Client: My target is a CUE domain-containing protein from Cellulomonas: MPIEDEDKAIAEVVDRVTEKFPDVEPAVVRETVDAKLDGFDGAVVRDFVPVLVEHEAADELRGVEADDA

My starting antibody Fv is: VH: QVQLVQSGAEVKKPGASVKVSCKASGYTFTIYYMHWVRQAPGQGLEWMGHINISLNLIKYAPRLQDRVTMTRDTSTSTVYMELSSLRSEDTAVYYCARPAIPHWLSPAVWGQGTTVTVSS VL: DVVMTQSPLSLPVTLGQPASISCKSSQSLLHSNGDTYLNWFQQRPGQSPRRLIYKASNRDSGVPDRFSGSGSGTDFTLKISRVEAEDVGVYYCMQTLQDPLTFGQGTRLEIK

Predicted structure:
Amino acid sequence: MPIEDEDKAIAEVVDRVTEKFPDVEPAVVRETVDAKLDGFDGAVVRDFVPVLVEHEAADELRGVEADDA
Amino acid sequence: QVQLVQSGAEVKKPGASVKVSCKASGYTFTIYYMHWVRQAPGQGLEWMGHINISLNLIKYAPRLQDRVTMTRDTSTSTVYMELSSLRSEDTAVYYCARPAIPHWLSPAVWGQGTTVTVSS
Amino acid sequence: DVVMTQSPLSLPVTLGQPASISCKSSQSLLHSNGDTYLNWFQQRPGQSPRRLIYKASNRDSGVPDRFSGSGSGTDFTLKISRVEAEDVGVYYCMQTLQDPLTFGQGTRLEIK
């Protein structure tokens, strides 16, 4: 699987995170994933960026829900 | 009580800038989106953009992105919208608006509006 | 951009009669999660907008049950079963599925 096809991998991250957080609006999931992806701008090694973005986006969304309880 | 209280009316000349504030109270400021929406006299609503407060992530309407800047100050629970290079068509009422709950975008709680008049 | 088209733009109605406002989107607002990201707002003269309906058919708290939303995919309707004087104003649909977020042009409801 080509690692340089990062855009496809990030699209799949958005899909998985949306399914994991059904109470979060899809547009919010996309913006969260994009924000975490932007944190890796300029990274030399990008092989794990989609995996790291997925974890960081999920962590962010869990934090937001917890504060509203 | 959830409230969004905006700064007062502004009169500006073409080419100037305006900065409108929206002070939030009665809720946890950082976990909600905030939108800015404007309405020219006799016209419809135009979405200008929004900010995710916790991420400081800002999206602008493409039509305005070259002239609009949104910022937030978490210490004062205040969101700002600055519009530069003002033109007469920027004459409008400017609203801030927040969703009902975190994780949503649909605006539900609205500020009272700020009238900005651009005239020569 | 998702274009939201409302009709009619002006809607004169007799008090006590039903009213119906159409909103059409240029793209489907149905997400694979089963929810539809279409909202309705009311703006009374001189007031800030008020959300009436979220996710196509859910009334906000405090919205009278004479207001109902319906629709699928790209075609949506706001109905008022019996128009009251307080219903005068402009009604907007808004989609929140795709960037940029977009409103319809508005439908001015007035009593004839």

Where do they meet?

Consultant: The antibody covers an acidic surface, where target E25, E31 and E60 lie among the nonpolar P26, V28 and V64. All structures and affinity outcomes here are predictions, with no experimental data behind them. HC and LC mark heavy and light chain residues, and unprefixed residues are the target's. Numbering is sequential along each chain.

Client: What does HC K59H in CDR-H2 do?

Consultant: It is expected to reduce affinity. HC K59 rests against E31, whereas the histidine variant has no reliable bound structure. A shorter, mostly neutral side chain may suit this acidic spot less well. The start remains the working design.

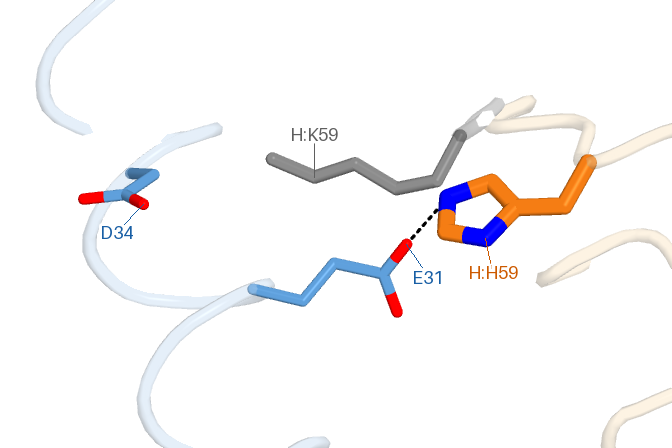
HC K59H near target E31 and D34, with the old side chain gray, the new one orange and target residues blue. These views use one predicted model apiece and draw its polar contacts as dashes; the text counts only contacts that most of the models share.

Client: What about HC S54D + HC P102Y + LC T96G + LC D99N?

Consultant: Predicted affinity decreases. HC S54 hydrogen-bonds to E60, HC P102 and LC T96 only graze the target, and LC D99 sits near the similarly charged E31. The variant cannot be placed with confidence. Aspartate might repel E60, but no mutation is isolated.

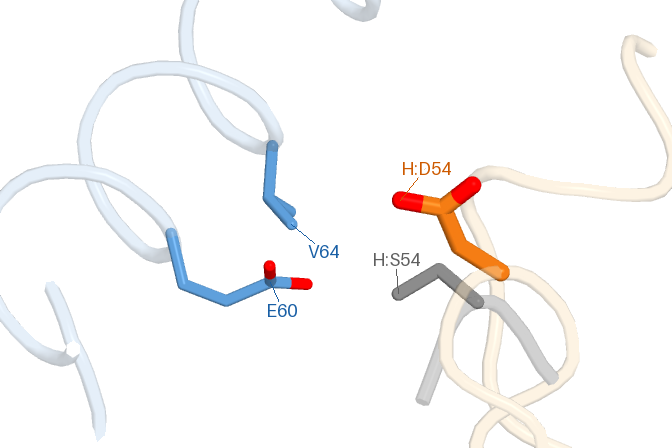
HC S54D, overlaid on the earlier design's pose, with target E60 and V64.

Client: And LC L97Y in CDR-L3?

Consultant: Predicted affinity is essentially unchanged. Leucine and tyrosine both merely brush A27, so the ring finds nothing new to hold. Leucine stays.

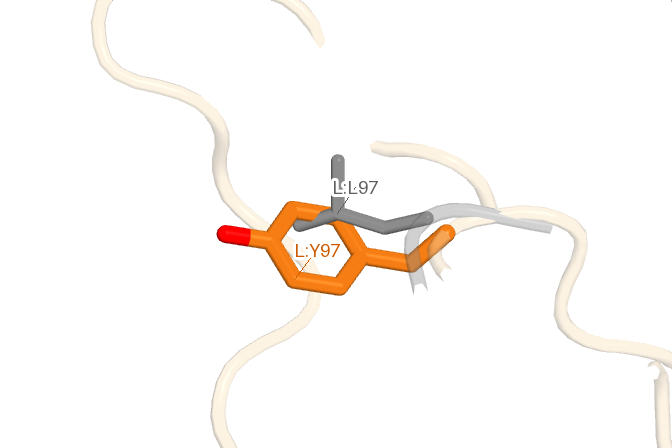
LC L97Y, with no target residue close enough to draw.

Client: How does HC W104N in CDR-H3 fare?

Consultant: It is expected to enhance affinity. Tryptophan lies against E25; asparagine keeps that contact and adds a hydrogen bond. A small amide plausibly partners this glutamate better than a bulky ring does. This becomes the working design.

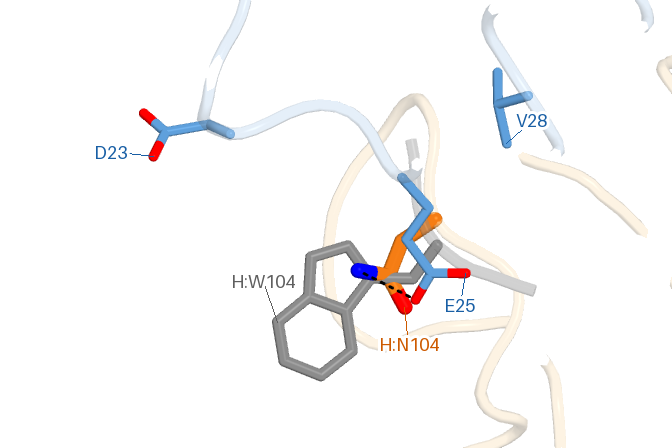
HC W104N with target D23, E25 and V28.

Client: What about HC N104R at the same position?

Consultant: Predicted affinity decreases. Asparagine bonds to E25, but arginine gives no dependable pose despite its complementary charge. It may be too long for the space, so asparagine is retained.

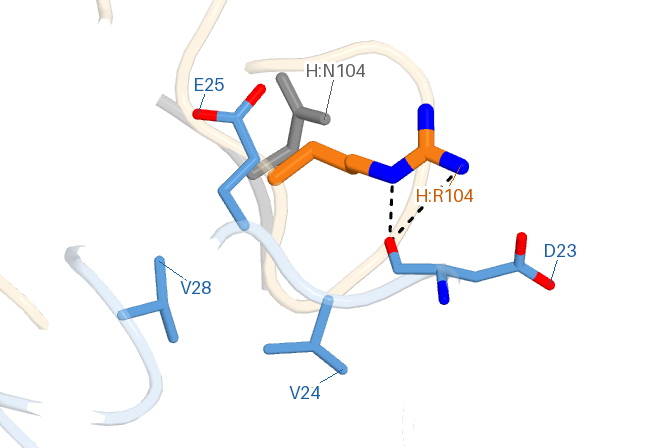
HC N104R with target D23, V24, E25 and V28.

Client: What happens with HC I31N in CDR-H1?

Consultant: Predicted affinity increases, and the mutation is carried forward. Both residues touch V64, so the local contact does not explain the gain. It may be indirect: HC P102 now settles against V64, and LC D99 is no longer close to E31.

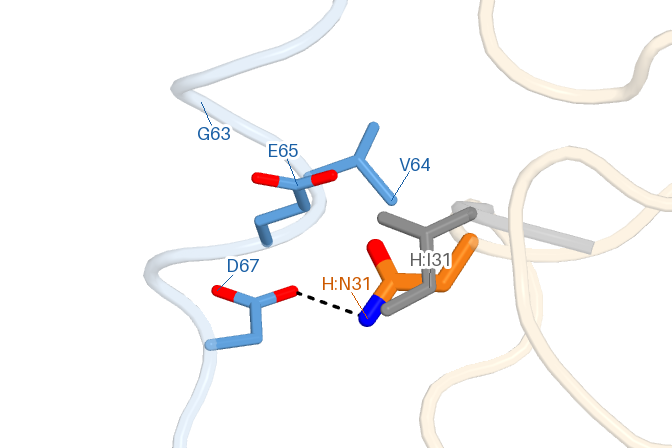
HC I31N with target G63, V64, E65 and D67.

Client: And HC Y33D + HC H50L + HC N104S + HC L105H?

Consultant: This is expected to reduce affinity greatly. In the working design, HC Y33 and HC H50 hydrogen-bond to E31, while HC N104 and HC L105 engage E25. No trustworthy pose emerges for the variant. Disturbing both glutamate sites together is a likely cause, though the blame cannot be divided.

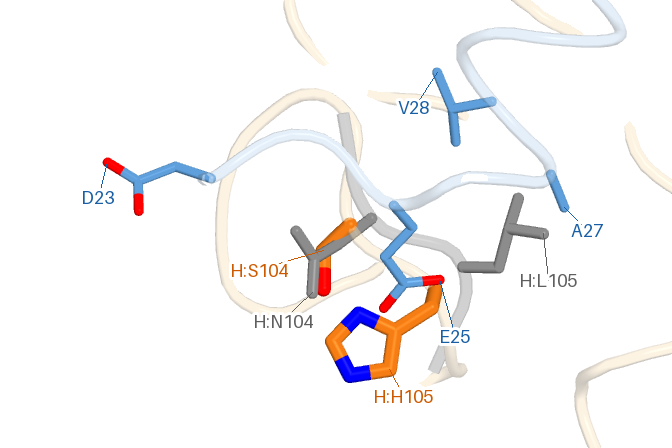
HC L105H + HC N104S, overlaid on the earlier design's pose, with target D23, E25, A27 and V28.

Client: What does LC Y37I in CDR-L1 do?

Consultant: Predicted affinity decreases. Tyrosine covers E25 and P26, while isoleucine hardly reaches E25. LC N33 gains a bond to the P22 backbone, but LC D99 approaches E31 again. In this background the trade seems unfavorable.

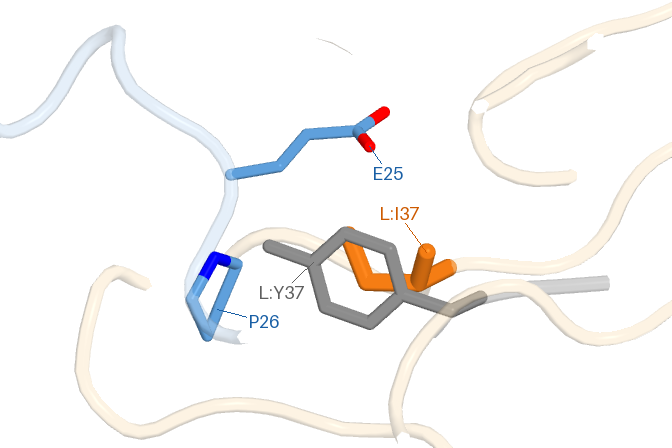
LC Y37I with target E25 and P26.

Client: How about HC N31Y?

Consultant: It is expected to reduce affinity. Tyrosine touches V64 just as asparagine does. Elsewhere, HC H103 loses a hydrogen bond to the L61 backbone and HC N104 gains one to the D23 backbone, leaving no clear explanation.

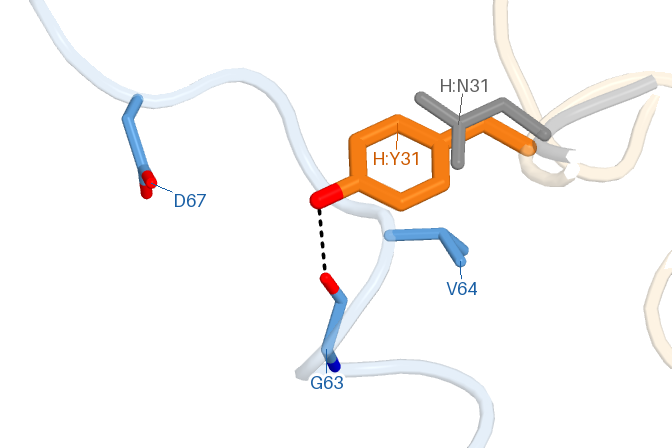
HC N31Y with target G63, V64 and D67.

Client: And LC T96H in CDR-L3?

Consultant: Predicted affinity holds about level. Threonine skims E25 and A27, whereas histidine presses against E25 and hydrogen-bonds to it. However, HC N104 loses its packing there, so one contact may simply replace another. Threonine stays.

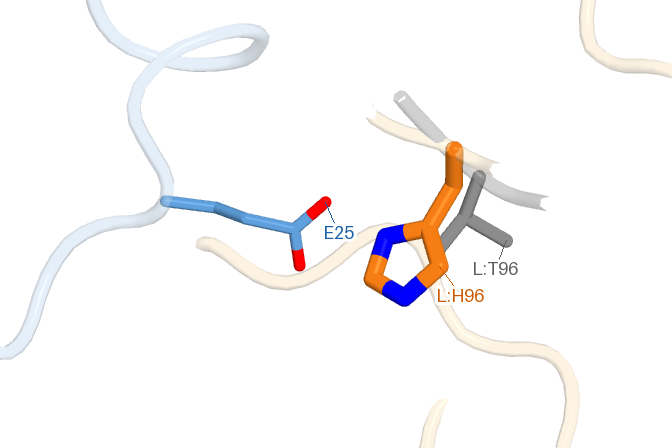
LC T96H with target E25.

Client: What does HC L105I in CDR-H3 do?

Consultant: Predicted affinity decreases. Isoleucine keeps the backbone bond to E25 and the V28 contact, and adds packing against E25. Bonds form elsewhere, but HC H50 loses its bond to E31, HC K59 its contact there, and HC H103 its bond to L61. Branching nearer the backbone may shift the loops.

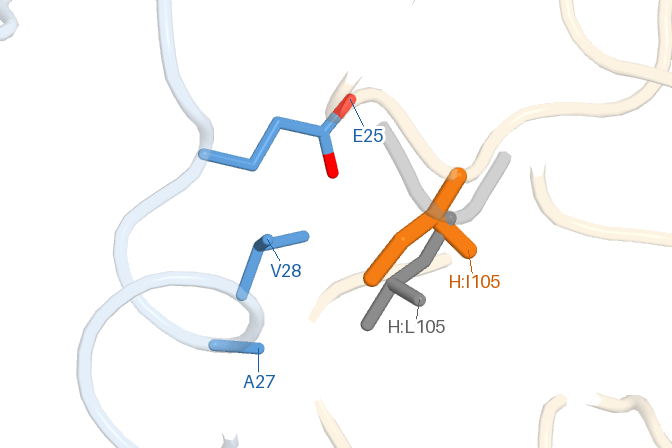
HC L105I with target E25, A27 and V28.

Client: What about HC Y33W in CDR-H1?

Consultant: Predicted affinity decreases sharply. Both rings lie against V28 and E31, but tryptophan loses the hydrogen bond to E31, and LC D99 comes close to that carboxylate. The tyrosine hydroxyl therefore looks important.

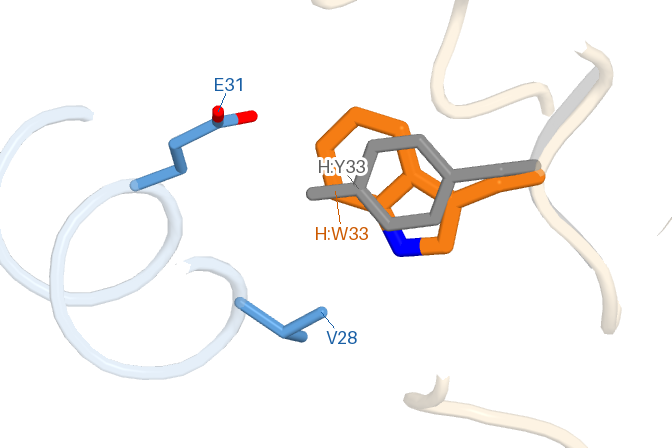
HC Y33W with target V28 and E31.

Client: How does HC S54R + HC L57Y + LC Y37T + LC L97W fare?

Consultant: It is expected to enhance affinity greatly. In CDR-H2, HC R54 replaces a hydrogen bond to E60 with a salt bridge and also reaches V64. HC Y57 extends leucine's E31 contact along the helix to D34 and A35. LC W97 keeps a backbone bond to R30 and adds contact with P26, which LC T37 gives up. Charge pairing and broader aromatic coverage probably help, though no mutation can be credited alone. All four enter the working design.

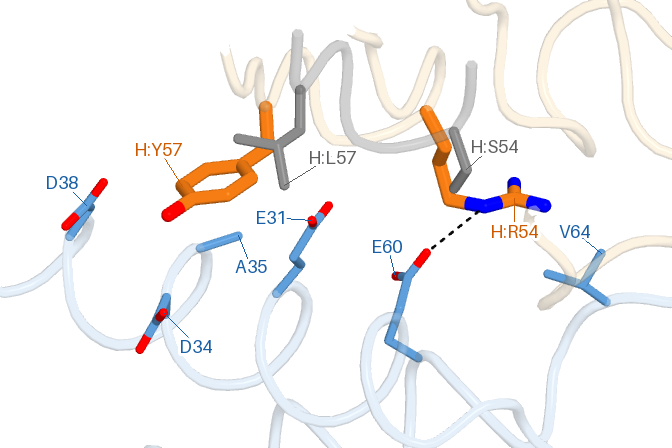
HC L57Y + HC S54R with target E31, D34, A35, D38, E60 and V64.

Client: What if LC T37Y restores the tyrosine?

Consultant: Little change in affinity is expected. Tyrosine regains its contacts with E25 and P26, but HC K59 leaves E31 and LC N33 loses its bond to P22. The ring seems dispensable here, perhaps because LC W97 now covers P26. Threonine stays.

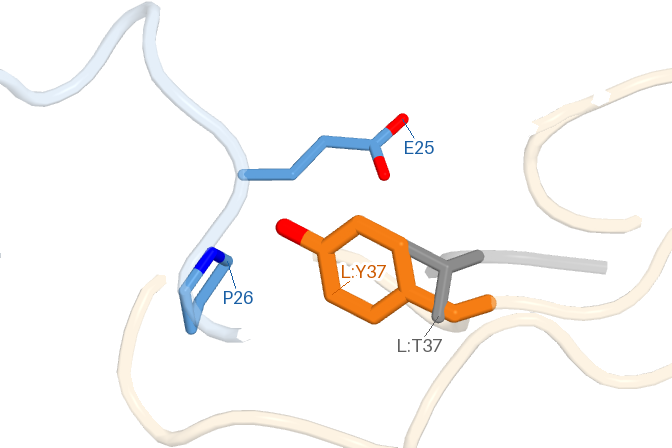
LC T37Y with target E25 and P26.

Client: And HC N31K + HC H50R + HC P102R + HC H103Y?

Consultant: Predicted affinity decreases, even though the arginines form salt bridges with E31 and D67. HC K31 exchanges V64 and E65 for D67, HC Y103 lacks histidine's bond to the L61 backbone, and HC T28 and HC Y32 lose their bonds to D67. The added charge pairs apparently fail to repay those losses.

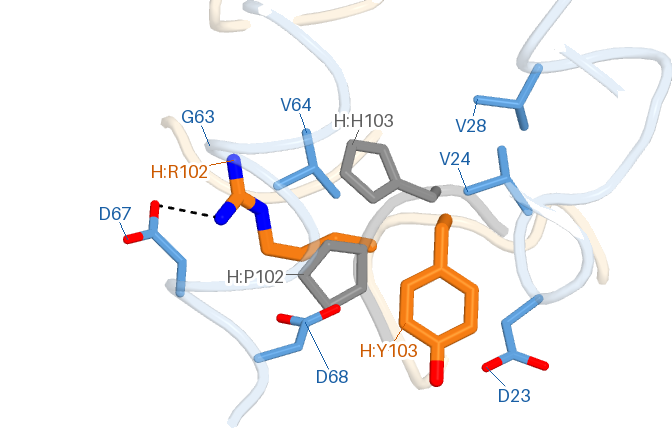
HC H103Y + HC P102R with target D23, V24, V64, D67 and D68.

Client: What about HC H50R + HC Y57I + HC H103F + HC N104Y?

Consultant: A large decrease in affinity is predicted. HC R50 again pairs with E31, but HC I57 does not reach D34. HC F103 and HC Y104 preserve packing while dropping side-chain hydrogen bonds to the L61 backbone and E25, respectively. Those bonds may matter, although the mutations are not separated.

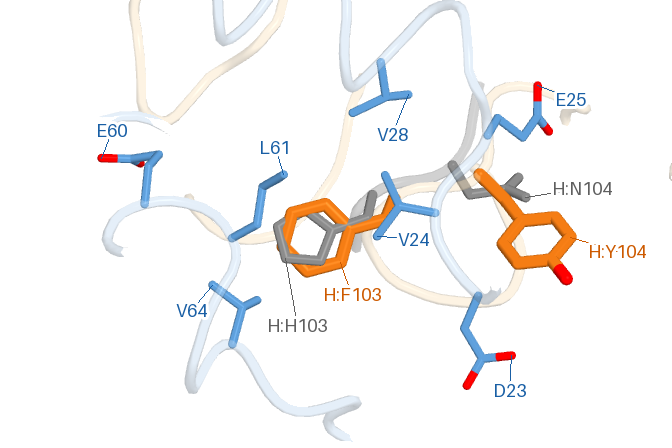
HC H103F + HC N104Y with target V24, E25, V28, L61 and V64.

Client: How about HC Y27W + HC K59R + HC P102A + HC L105T?

Consultant: This is expected to reduce affinity substantially. HC W27 lets go of D67, and HC R59 only grazes E31 and D34. HC A102 swaps packing along V64 to A66 for a backbone bond to D68, while HC T105 gains a bond to E25 but leaves V28. Lost nonpolar contact may outweigh the new polar ones.

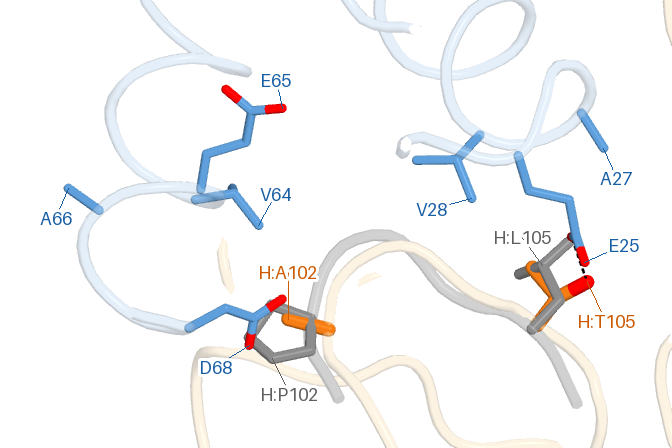
HC L105T + HC P102A with target E25, V28, V64, E65, A66 and D68.

Client: And HC L55F + HC I101T + HC N104Q + LC T37Q?

Consultant: Predicted affinity decreases steeply. HC F55 loses leucine's contact with T32, HC Q104 lacks asparagine's bond to E25, and HC Y33 no longer bonds to E31. HC T101 scarcely meets A66. Gains such as LC Q37 touching A27 and HC K59 pairing with E31 seem insufficient, and no single cause can be assigned.

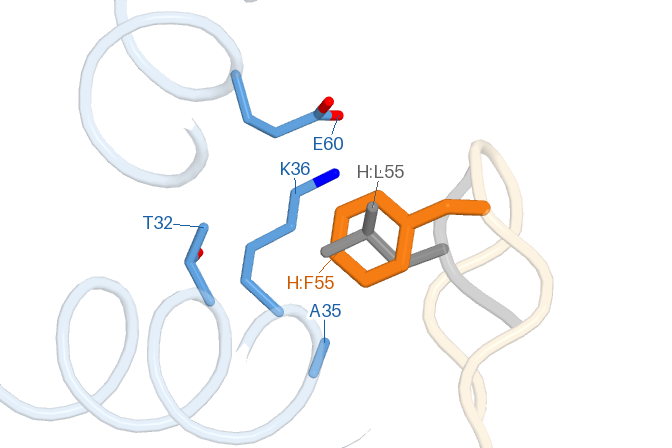
HC L55F with target T32, A35, K36 and E60.

Client: Which design is best overall?

Consultant: The working design with HC I31N + HC S54R + HC L57Y + HC W104N + LC Y37T + LC L97W. Its predicted affinity is far above the start's, and its interface is modelled with confidence. Its sequence is: VH: QVQLVQSGAEVKKPGASVKVSCKASGYTFTNYYMHWVRQAPGQGLEWMGHINIRLNYIKYAPRLQDRVTMTRDTSTSTVYMELSSLRSEDTAVYYCARPAIPHNLSPAVWGQGTTVTVSS VL: DVVMTQSPLSLPVTLGQPASISCKSSQSLLHSNGDTTLNWFQQRPGQSPRRLIYKASNRDSGVPDRFSGSGSGTDFTLKISRVEAEDVGVYYCMQTWQDPLTFGQGTRLEIK

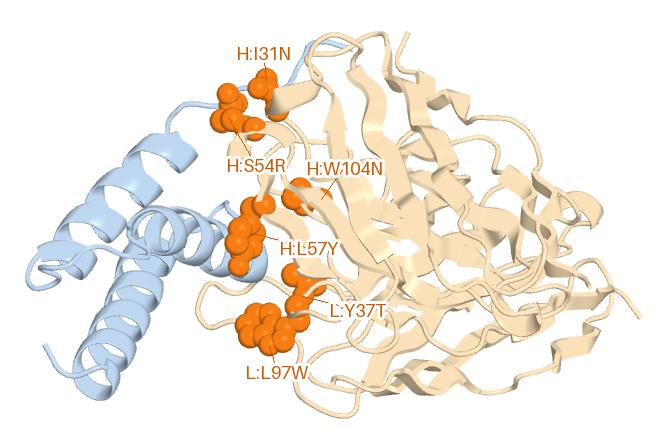
The whole final complex, with the target pale blue, the binder pale orange and side chains that differ from the start as orange spheres.

Client: What does this target want from a binder?

Consultant: The predictions favor well-fitted hydrogen-bond donors at its glutamates: HC Y33 and HC H50 at E31, and the compact HC N104 at E25. They also favor HC L105 against V28, HC H103 linking the E25 and L61 backbones, and HC N31 and HC P102 beside V64. Along the helices, they support keeping HC L55 and HC K59. Positive HC R54 at E60 and aromatic HC Y57 and LC W97 are favored as part of a set.

They argue against bulky residues at HC positions 31 and 104, against giving up the HC Y33 hydroxyl, and against assuming that isoleucine can stand in for leucine. Although the surface is acidic, added positive charge appears to be favored only where it fits without displacing the surrounding hydrogen bonds.